A binder for the MafI family immunity protein from Pseudomonadota faces a chemically mixed site, where aromatic rings, cysteines and prolines lie among charged side chains on helices and loops. The problem is to cover the nonpolar surface without leaving polar groups buried and unpaired. All structures and outcomes here are computed predictions, with no experiment behind them.

Target sequence: MENEIQRTIISLIQRFRGRLADELLDDYQSTAEHGEWGVAFENLCEQLFEFDVFPSEQEFQNICELGESMKIDPQKWCFLAPPKS

Starting binder: MKLSEEQKKRIAEIVNSLPFEKISDSQLERFLASIEYVVENPEIFSPELLLFLLRRFGKDGSEEAIEQIEKIIEVVAQ

Co-folded model of the target and the binder:
Amino acid sequence: MENEIQRTIISLIQRFRGRLADELLDDYQSTAEHGEWGVAFENLCEQLFEFDVFPSEQEFQNICELGESMKIDPQKWCFLAPPKS
Amino acid sequence: MKLSEEQKKRIAEIVNSLPFEKISDSQLERFLASIEYVVENPEIFSPELLLFLLRRFGKDGSEEAIEQIEKIIEVVAQ
């Protein structure tokens, strides 16, 4: 379970290469690799908001599933919904 | 729960009337999409989460904006 969460968070972080600065994403990847999965997740979500990056519908679903599996308060990720297409 | 198309239209009208500070069009769309996500998911839906979204995007929580959140709750309750 925990290794799967770490792998999933790191995979999600890599999806945003080219849309967020590599320095930020490298920091979040390192945070997750050191076992701070919730911190990495919350930091990623905050920067997606701060830099006006819209996850795809699938990326948003992945974010929701991660937040739910880690039992993180929806306030940490619910503001990232993509516009309907 | 599933919102009807009429409920979605009314929610969008309420959101677009909100007296936010200078907010980008893309952030306003994000706010609308996030409101709809929350109201369609009863496991997380609460008036408090809607108020959180208002404060996150609106930054000052004016009484007019809070009243508009209450109108959204009324639309969903129909």
């Amino acid at each position: 379970m925990e290794n799967e969460i770490q792998r999933t968070i790191i995979s999600l972080i890599q999806r945003f290469r080219g849309r967020l600065a590599d320095e930020l994403l490298d920091d979040y990847q390192s945070t997750a690799e050191h076992g701070e999965w919730g911190v990495a997740f919350e930091n990623l979500c905050e920067q997606l908001f701060e830099f006006d990056v819209f996850p795809s519908e699938q990326e948003f679903q992945n974010i929701c599933e991660l937040g739910e599996s880690m039992k993180i308060d929806p306030q940490k990720w619910c503001f990232l919904a993509p516009p309907k297409s | 729960m599933k919102l009807s198309e009429e409920q979605k239209k009314r929610i969008a009208e309420i959101v677009n009337s909100l007296p936010f500070e200078k907010i980008s069009d893309s952030q306003l769309e994000r706010f609308l999409a996030s409101i709809e996500y929350v109201v369609e998911n009863p496991e997380i839906f609460s008036p408090e989460l809607l108020l959180f979204l208002l404060r996150r995007f609106g930054k000052d929580g004016s009484e007019e904006a809070i009243e508009q959140i209450e109108k959204i709750i009324e639309v969903v309750a129909q």

The starting binder lays Y37 of helix 2 against target F60, C64, W77 and C78. From helix 3, F52, L53, R56 and F57 gather around target F79. Each mutant is built on and compared with the reference, the best design so far. Residues belong to the binder unless labelled as the target's.

## Mutant 1: F52Y/L53K

Under F52Y/L53K, predicted affinity for the target drops sharply. In the reference, both helix 3 residues lie against target C78 and F79, whereas the mutant cannot be placed reliably. Burying a lysine charge on this nonpolar patch is a plausible cause, although the added tyrosine hydroxyl may contribute.

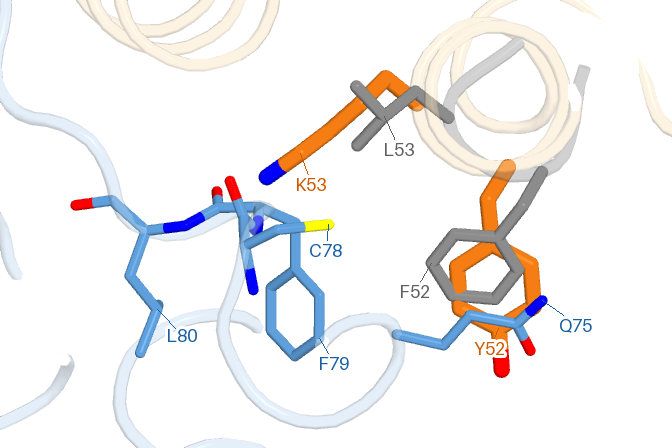
F52Y/L53K overlaid on the reference pose near target Q75, C78 and F79, with old side chains gray, new ones orange and target residues blue. Each close-up shows one of several predicted models, with close polar atoms joined by dashes; the text follows the consensus of the predictions, so the two can differ.

## Mutant 2: A33Y/L53I

A33Y/L53I seems to diminish predicted affinity greatly. A33 ordinarily meets target A81, and L53 covers target C78 and F79, but no dependable binding mode emerges for the mutant. Tyrosine may be too large for the alanine's space, or β-branched isoleucine may fit poorly.

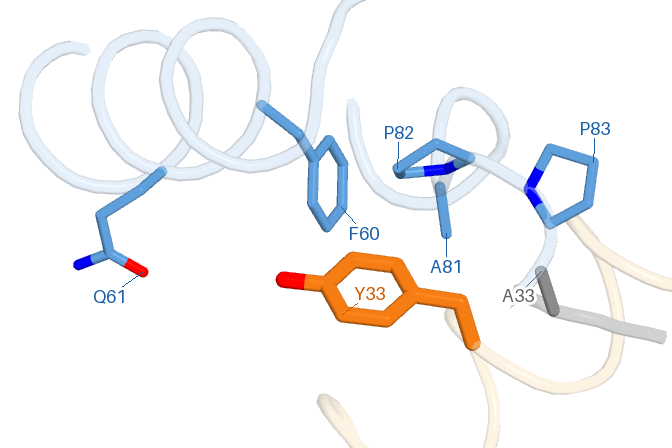
A33Y overlaid on the reference pose near target A81, P82 and P83.

## Mutant 3: E29I/F52M

For E29I/F52M, modelled binding is essentially unchanged relative to the reference, which is retained. I29 rests on target P83 as the glutamate does. M52 keeps target Q75 and F79 but gives up target C78, suggesting that an aromatic ring is dispensable here.

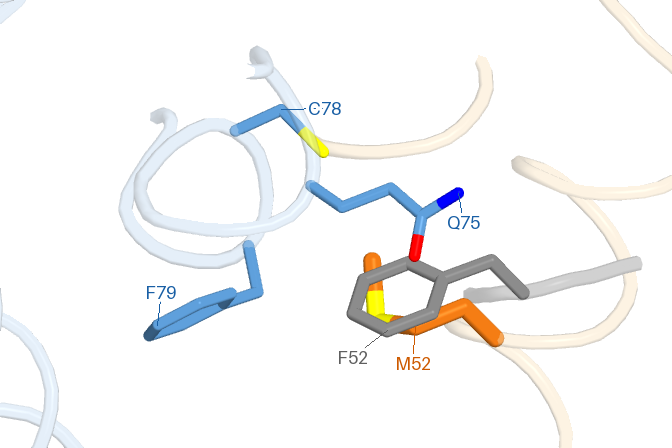
F52M beside target Q75, C78 and F79.

## Mutant 4: S34A/F52S

Under S34A/F52S, predicted affinity goes up, and this mutant becomes the reference. S34 hydrogen-bonds to the backbone of target C78 and F79, which A34 only grazes. S52 retains just target Q75 from the phenylalanine's partners. Nearby, Y37 gains target A81, while A33 shifts to target P83.

These contacts do not readily explain the gain. Alanine may stabilize helix 2, but neither mutation is tested alone.

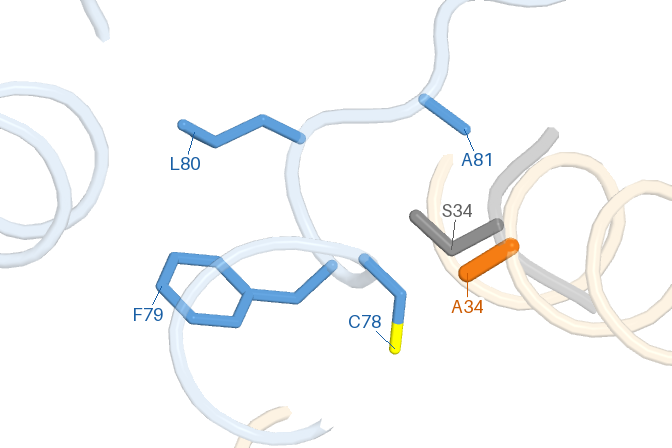
S34A beside target C78, F79 and A81.

## Mutant 5: Q27K/R56K

Q27K/R56K seems to leave computed affinity about intact, and neither mutation is kept. Position 27 only brushes target D52 before and after. K56 reproduces the arginine's salt bridge to target E46 and its packing against target F49 and F79, so either long cationic side chain appears to serve.

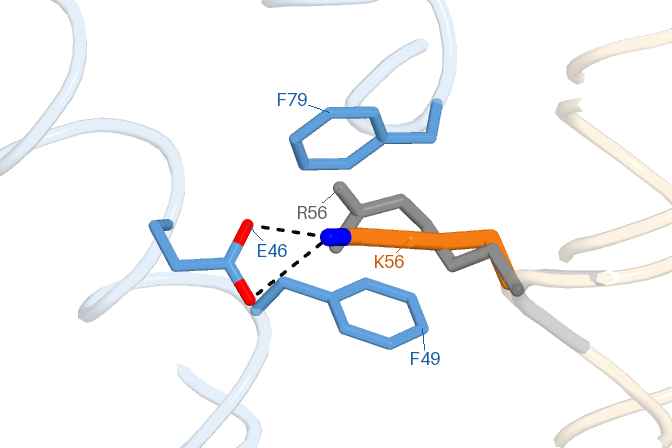
R56K beside target E46, F49 and F79.

## Mutant 6: Y37F/P47K

With Y37F/P47K, predicted binding improves greatly, and both mutations pass into the reference. F37 keeps the tyrosine's contacts with target F60, W77, C78 and A81 and adds target C64. Removing the hydroxyl probably spares the cost of desolvating it in a nonpolar pocket. Position 47 makes no persistent contact as either residue, but replacing proline could affect helix 3, so the credit cannot be assigned.

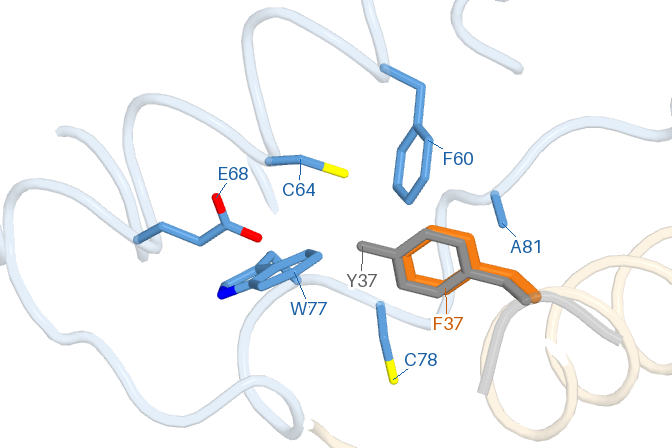
Y37F among target F60, C64, W77, C78 and A81.

## Mutant 7: E36D/I44F

Under E36D/I44F, expected affinity falls steeply. Loop residue I44 touches target P74, and F44 extends to target C64, E68 and W77 as well. However, E43 now approaches the like charge of target E68, and V38 loses target C78, so the ring may displace its neighbours. Position 36 has no stable target contact either way, though aspartate could weaken helix 2.

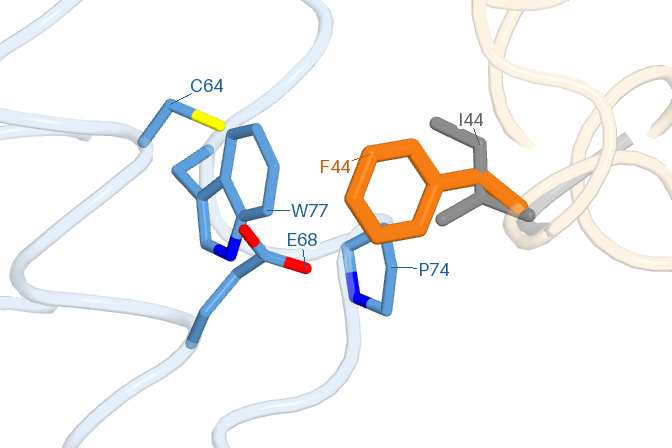
I44F beside target C64, E68, P74 and W77.

## Mutant 8: R30I/R56Y

R30I/R56Y appears to weaken modelled affinity severely. In the reference, R30 forms a salt bridge with target D52, and R56 forms another with target E46. Neither replacement carries a charge, and losing these pairings may be why the mutant finds no well-defined placement.

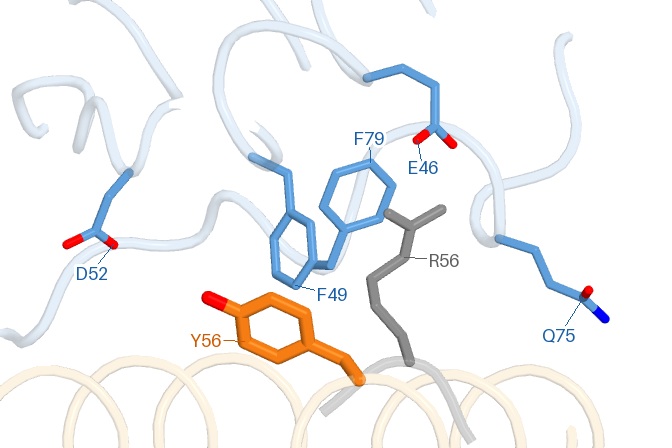
R56Y overlaid on the reference pose near target E46, F49 and F79.

## Mutant 9: R30K/F37R

For R30K/F37R, computed binding deteriorates greatly relative to the reference. The complex is too uncertain to assign contacts. K30 preserves the charge that pairs with target D52, whereas R37 brings a charge to the nonpolar pocket around target F60 and W77, making F37R the likelier cause.

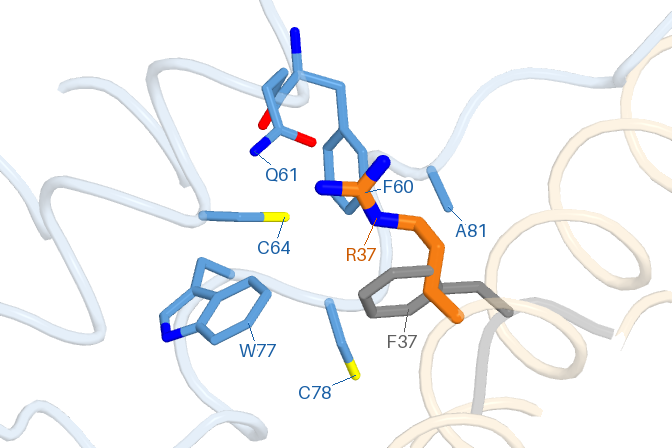
F37R overlaid on the reference pose near target F60, C64, W77 and C78.

## Mutant 10: F37V/E48Q

Under F37V/E48Q, predicted affinity goes far down. No trustworthy arrangement of the chains results. E48 only skims target Q75 in the reference, so suspicion falls on V37, which is hydrophobic but probably too short to fill the phenylalanine's pocket.

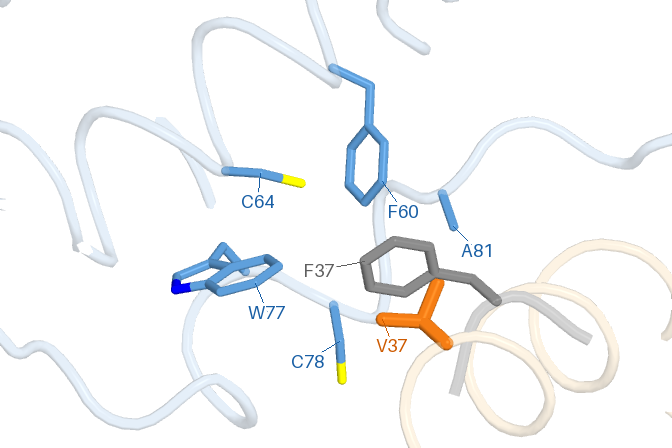
F37V among target F60, C64, W77, C78 and A81.

## Mutant 11: R30L/I44F

R30L/I44F seems to reduce predicted affinity sharply. L30 keeps target F54 and adds target P83 but forfeits the salt bridge to target D52. F44 again reaches past target P74 to target E68 and W77, while F37 loses target A81 and V38 loses target C78. Both the missing charge and the bulkier loop may matter.

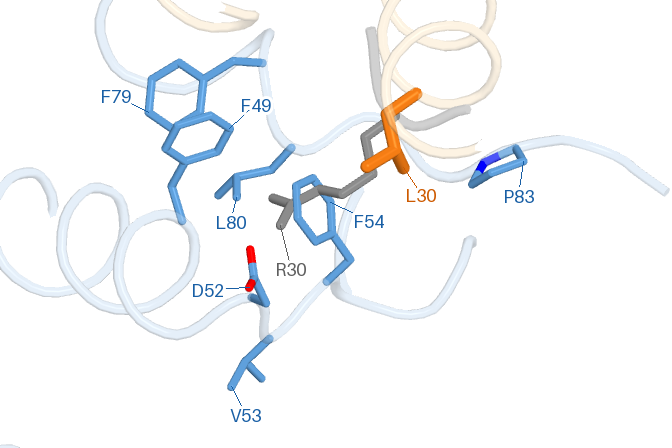
R30L beside target D52, F54 and P83.

## Mutant 12: R30K/F37Q

With R30K/F37Q, modelled binding is far poorer than in the reference. The mutant has no reliable docked position. A polar amide is presumably a poor substitute for the ring against target F60, C64 and W77. R30K is also present in mutant 9, however, so a cost from lysine near target D52 cannot be excluded.

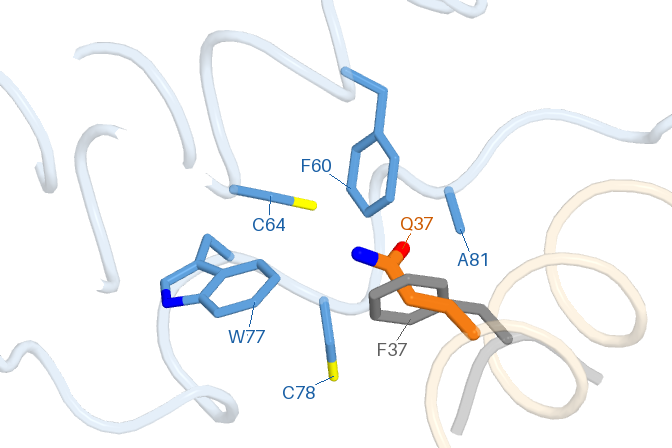
F37Q overlaid on the reference pose near target F60, C64, W77 and C78.

## Mutant 13: E29L/L49W

Under E29L/L49W, computed affinity declines steeply. L29 meets target P83 more fully than the glutamate does, but W49 loses target P74 while keeping target Q75 and C78. Along helix 3, S52, L53 and F57 lose target Q75, C78 and F79, respectively, as though the large indole props the helix away.

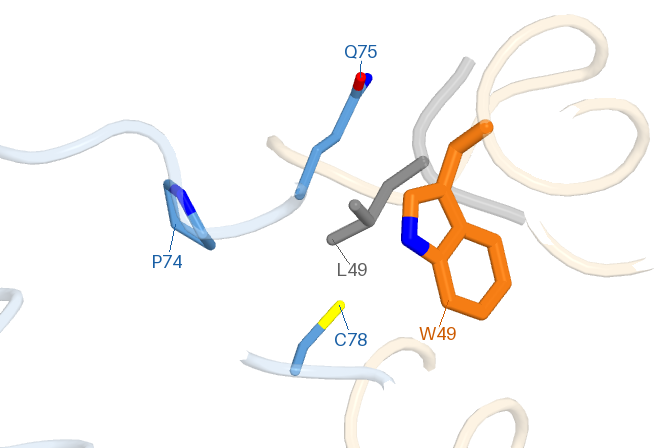
L49W beside target P74, Q75 and C78.

## Mutant 14: R30H/L49W

R30H/L49W appears to lower expected affinity greatly. H30 lies against target F54 and P83 without the arginine's salt bridge to target D52. The helix 3 contacts lost in mutant 13 disappear again, which implicates the shared L49W in that disruption, although R30H may add its own penalty.

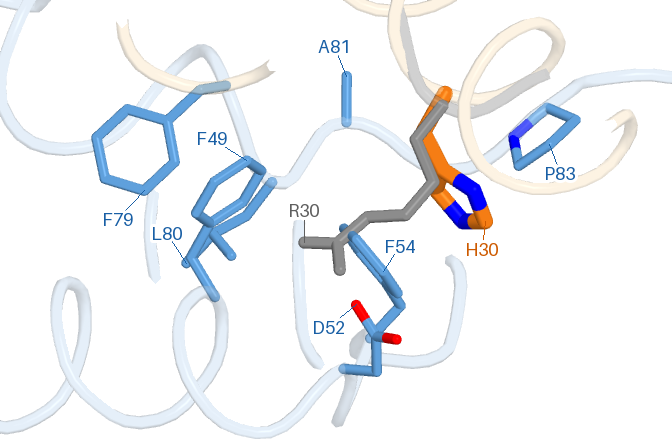
R30H beside target D52, F54 and P83.

## Mutant 15: E48Q/L53F

For E48Q/L53F, predicted binding deteriorates severely. Position 48 still only skims target Q75, F53 meets target C78 and F79 as leucine does, and V38 loses target C78. So small a change in contacts hardly explains the outcome, though the rigid ring may crowd this patch.

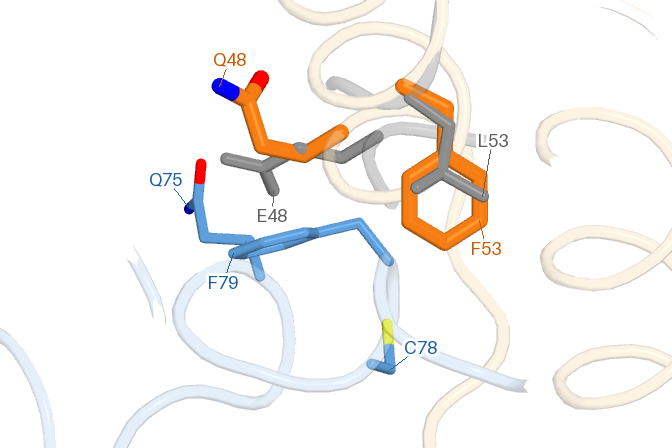
E48Q/L53F beside target Q75, C78 and F79.

## Mutant 16: A33I/F57M

Under A33I/F57M, modelled affinity drops far below that of the reference. There, A33 sits against target P82 and P83, and F57 against target F49 and F79, but the mutant's placement is uncertain. Isoleucine may crowd the prolines, and methionine may cover the aromatic pair less well.

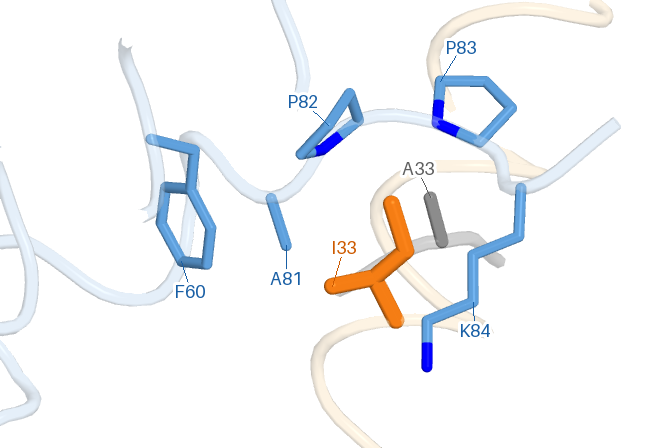
A33I overlaid on the reference pose near target A81, P82 and P83.

## Mutant 17: E40F/F57K

E40F/F57K seems to diminish computed affinity drastically. No convincing complex is obtained. E40F removes the salt bridge to target K84, while F57K offers a charge to target F49 and F79 in place of a ring. Either mismatch could be responsible.

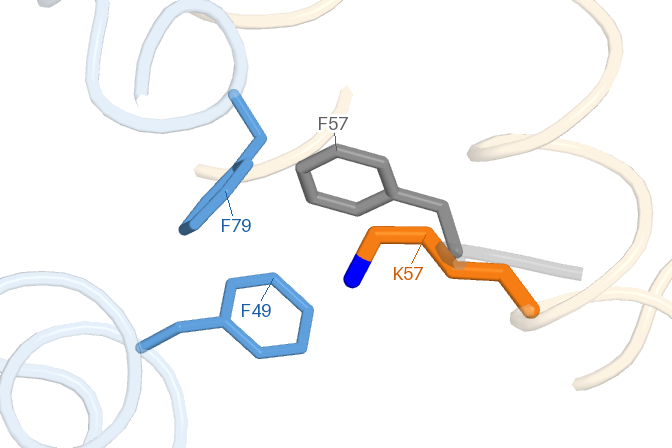
F57K overlaid on the reference pose near target F49 and F79.

## Mutant 18: R56K/F57V

With R56K/F57V, predicted binding worsens greatly relative to the reference. K56 maintains the salt bridge to target E46 and the neighbouring packing, but V57 loses target F79 and scarcely reaches target F49. V38 also loses target C78. Because R56K is tolerated in mutant 5, the missing ring at position 57 is the more probable cause.

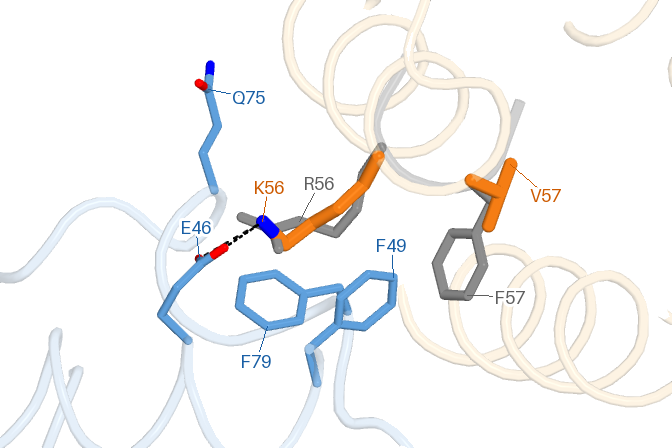
R56K/F57V beside target E46, F49 and F79.

## What the predictions favor

The best design overall is mutant 6, which carries S34A/Y37F/P47K/F52S and is predicted to bind far better than the starting binder.

Final sequence: MKLSEEQKKRIAEIVNSLPFEKISDSQLERFLAAIEFVVENPEIFSKELLLSLLRRFGKDGSEEAIEQIEKIIEVVAQ

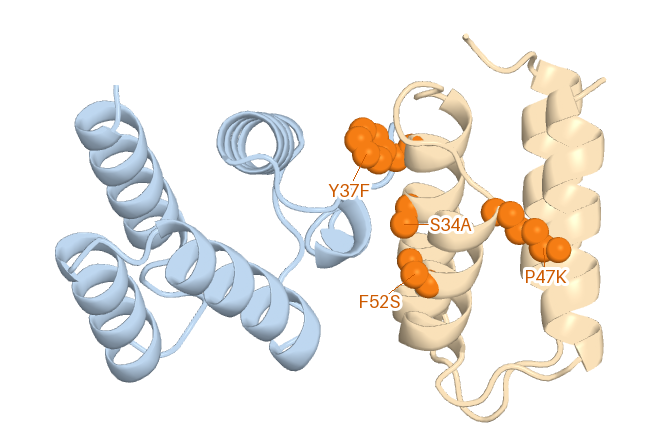
The final complex, with the target pale blue, the binder pale orange and the side chains that differ from the start as orange spheres.

Because mutations come in pairs, preferences at single positions are inferences. The predictions favor a closely fitted nonpolar core: phenylalanine at 37 in the pocket of target F60, C64, W77 and C78, phenylalanine at 57 against target F49 and F79, leucines at 49 and 53 around target C78, and isoleucine at 44 on target P74. Small residues suit positions 33, 34 and 52.

Around this core, they favor complementary charges, with R30 facing target D52, E40 facing target K84, and arginine or lysine at 56 facing target E46. They disfavor removing these salt bridges, placing charge at 37, 53 or 57, and replacing either phenylalanine with a smaller or polar side chain. Added bulk at 33, 44, 49 or 53 is also best avoided, even where it reaches more of the target.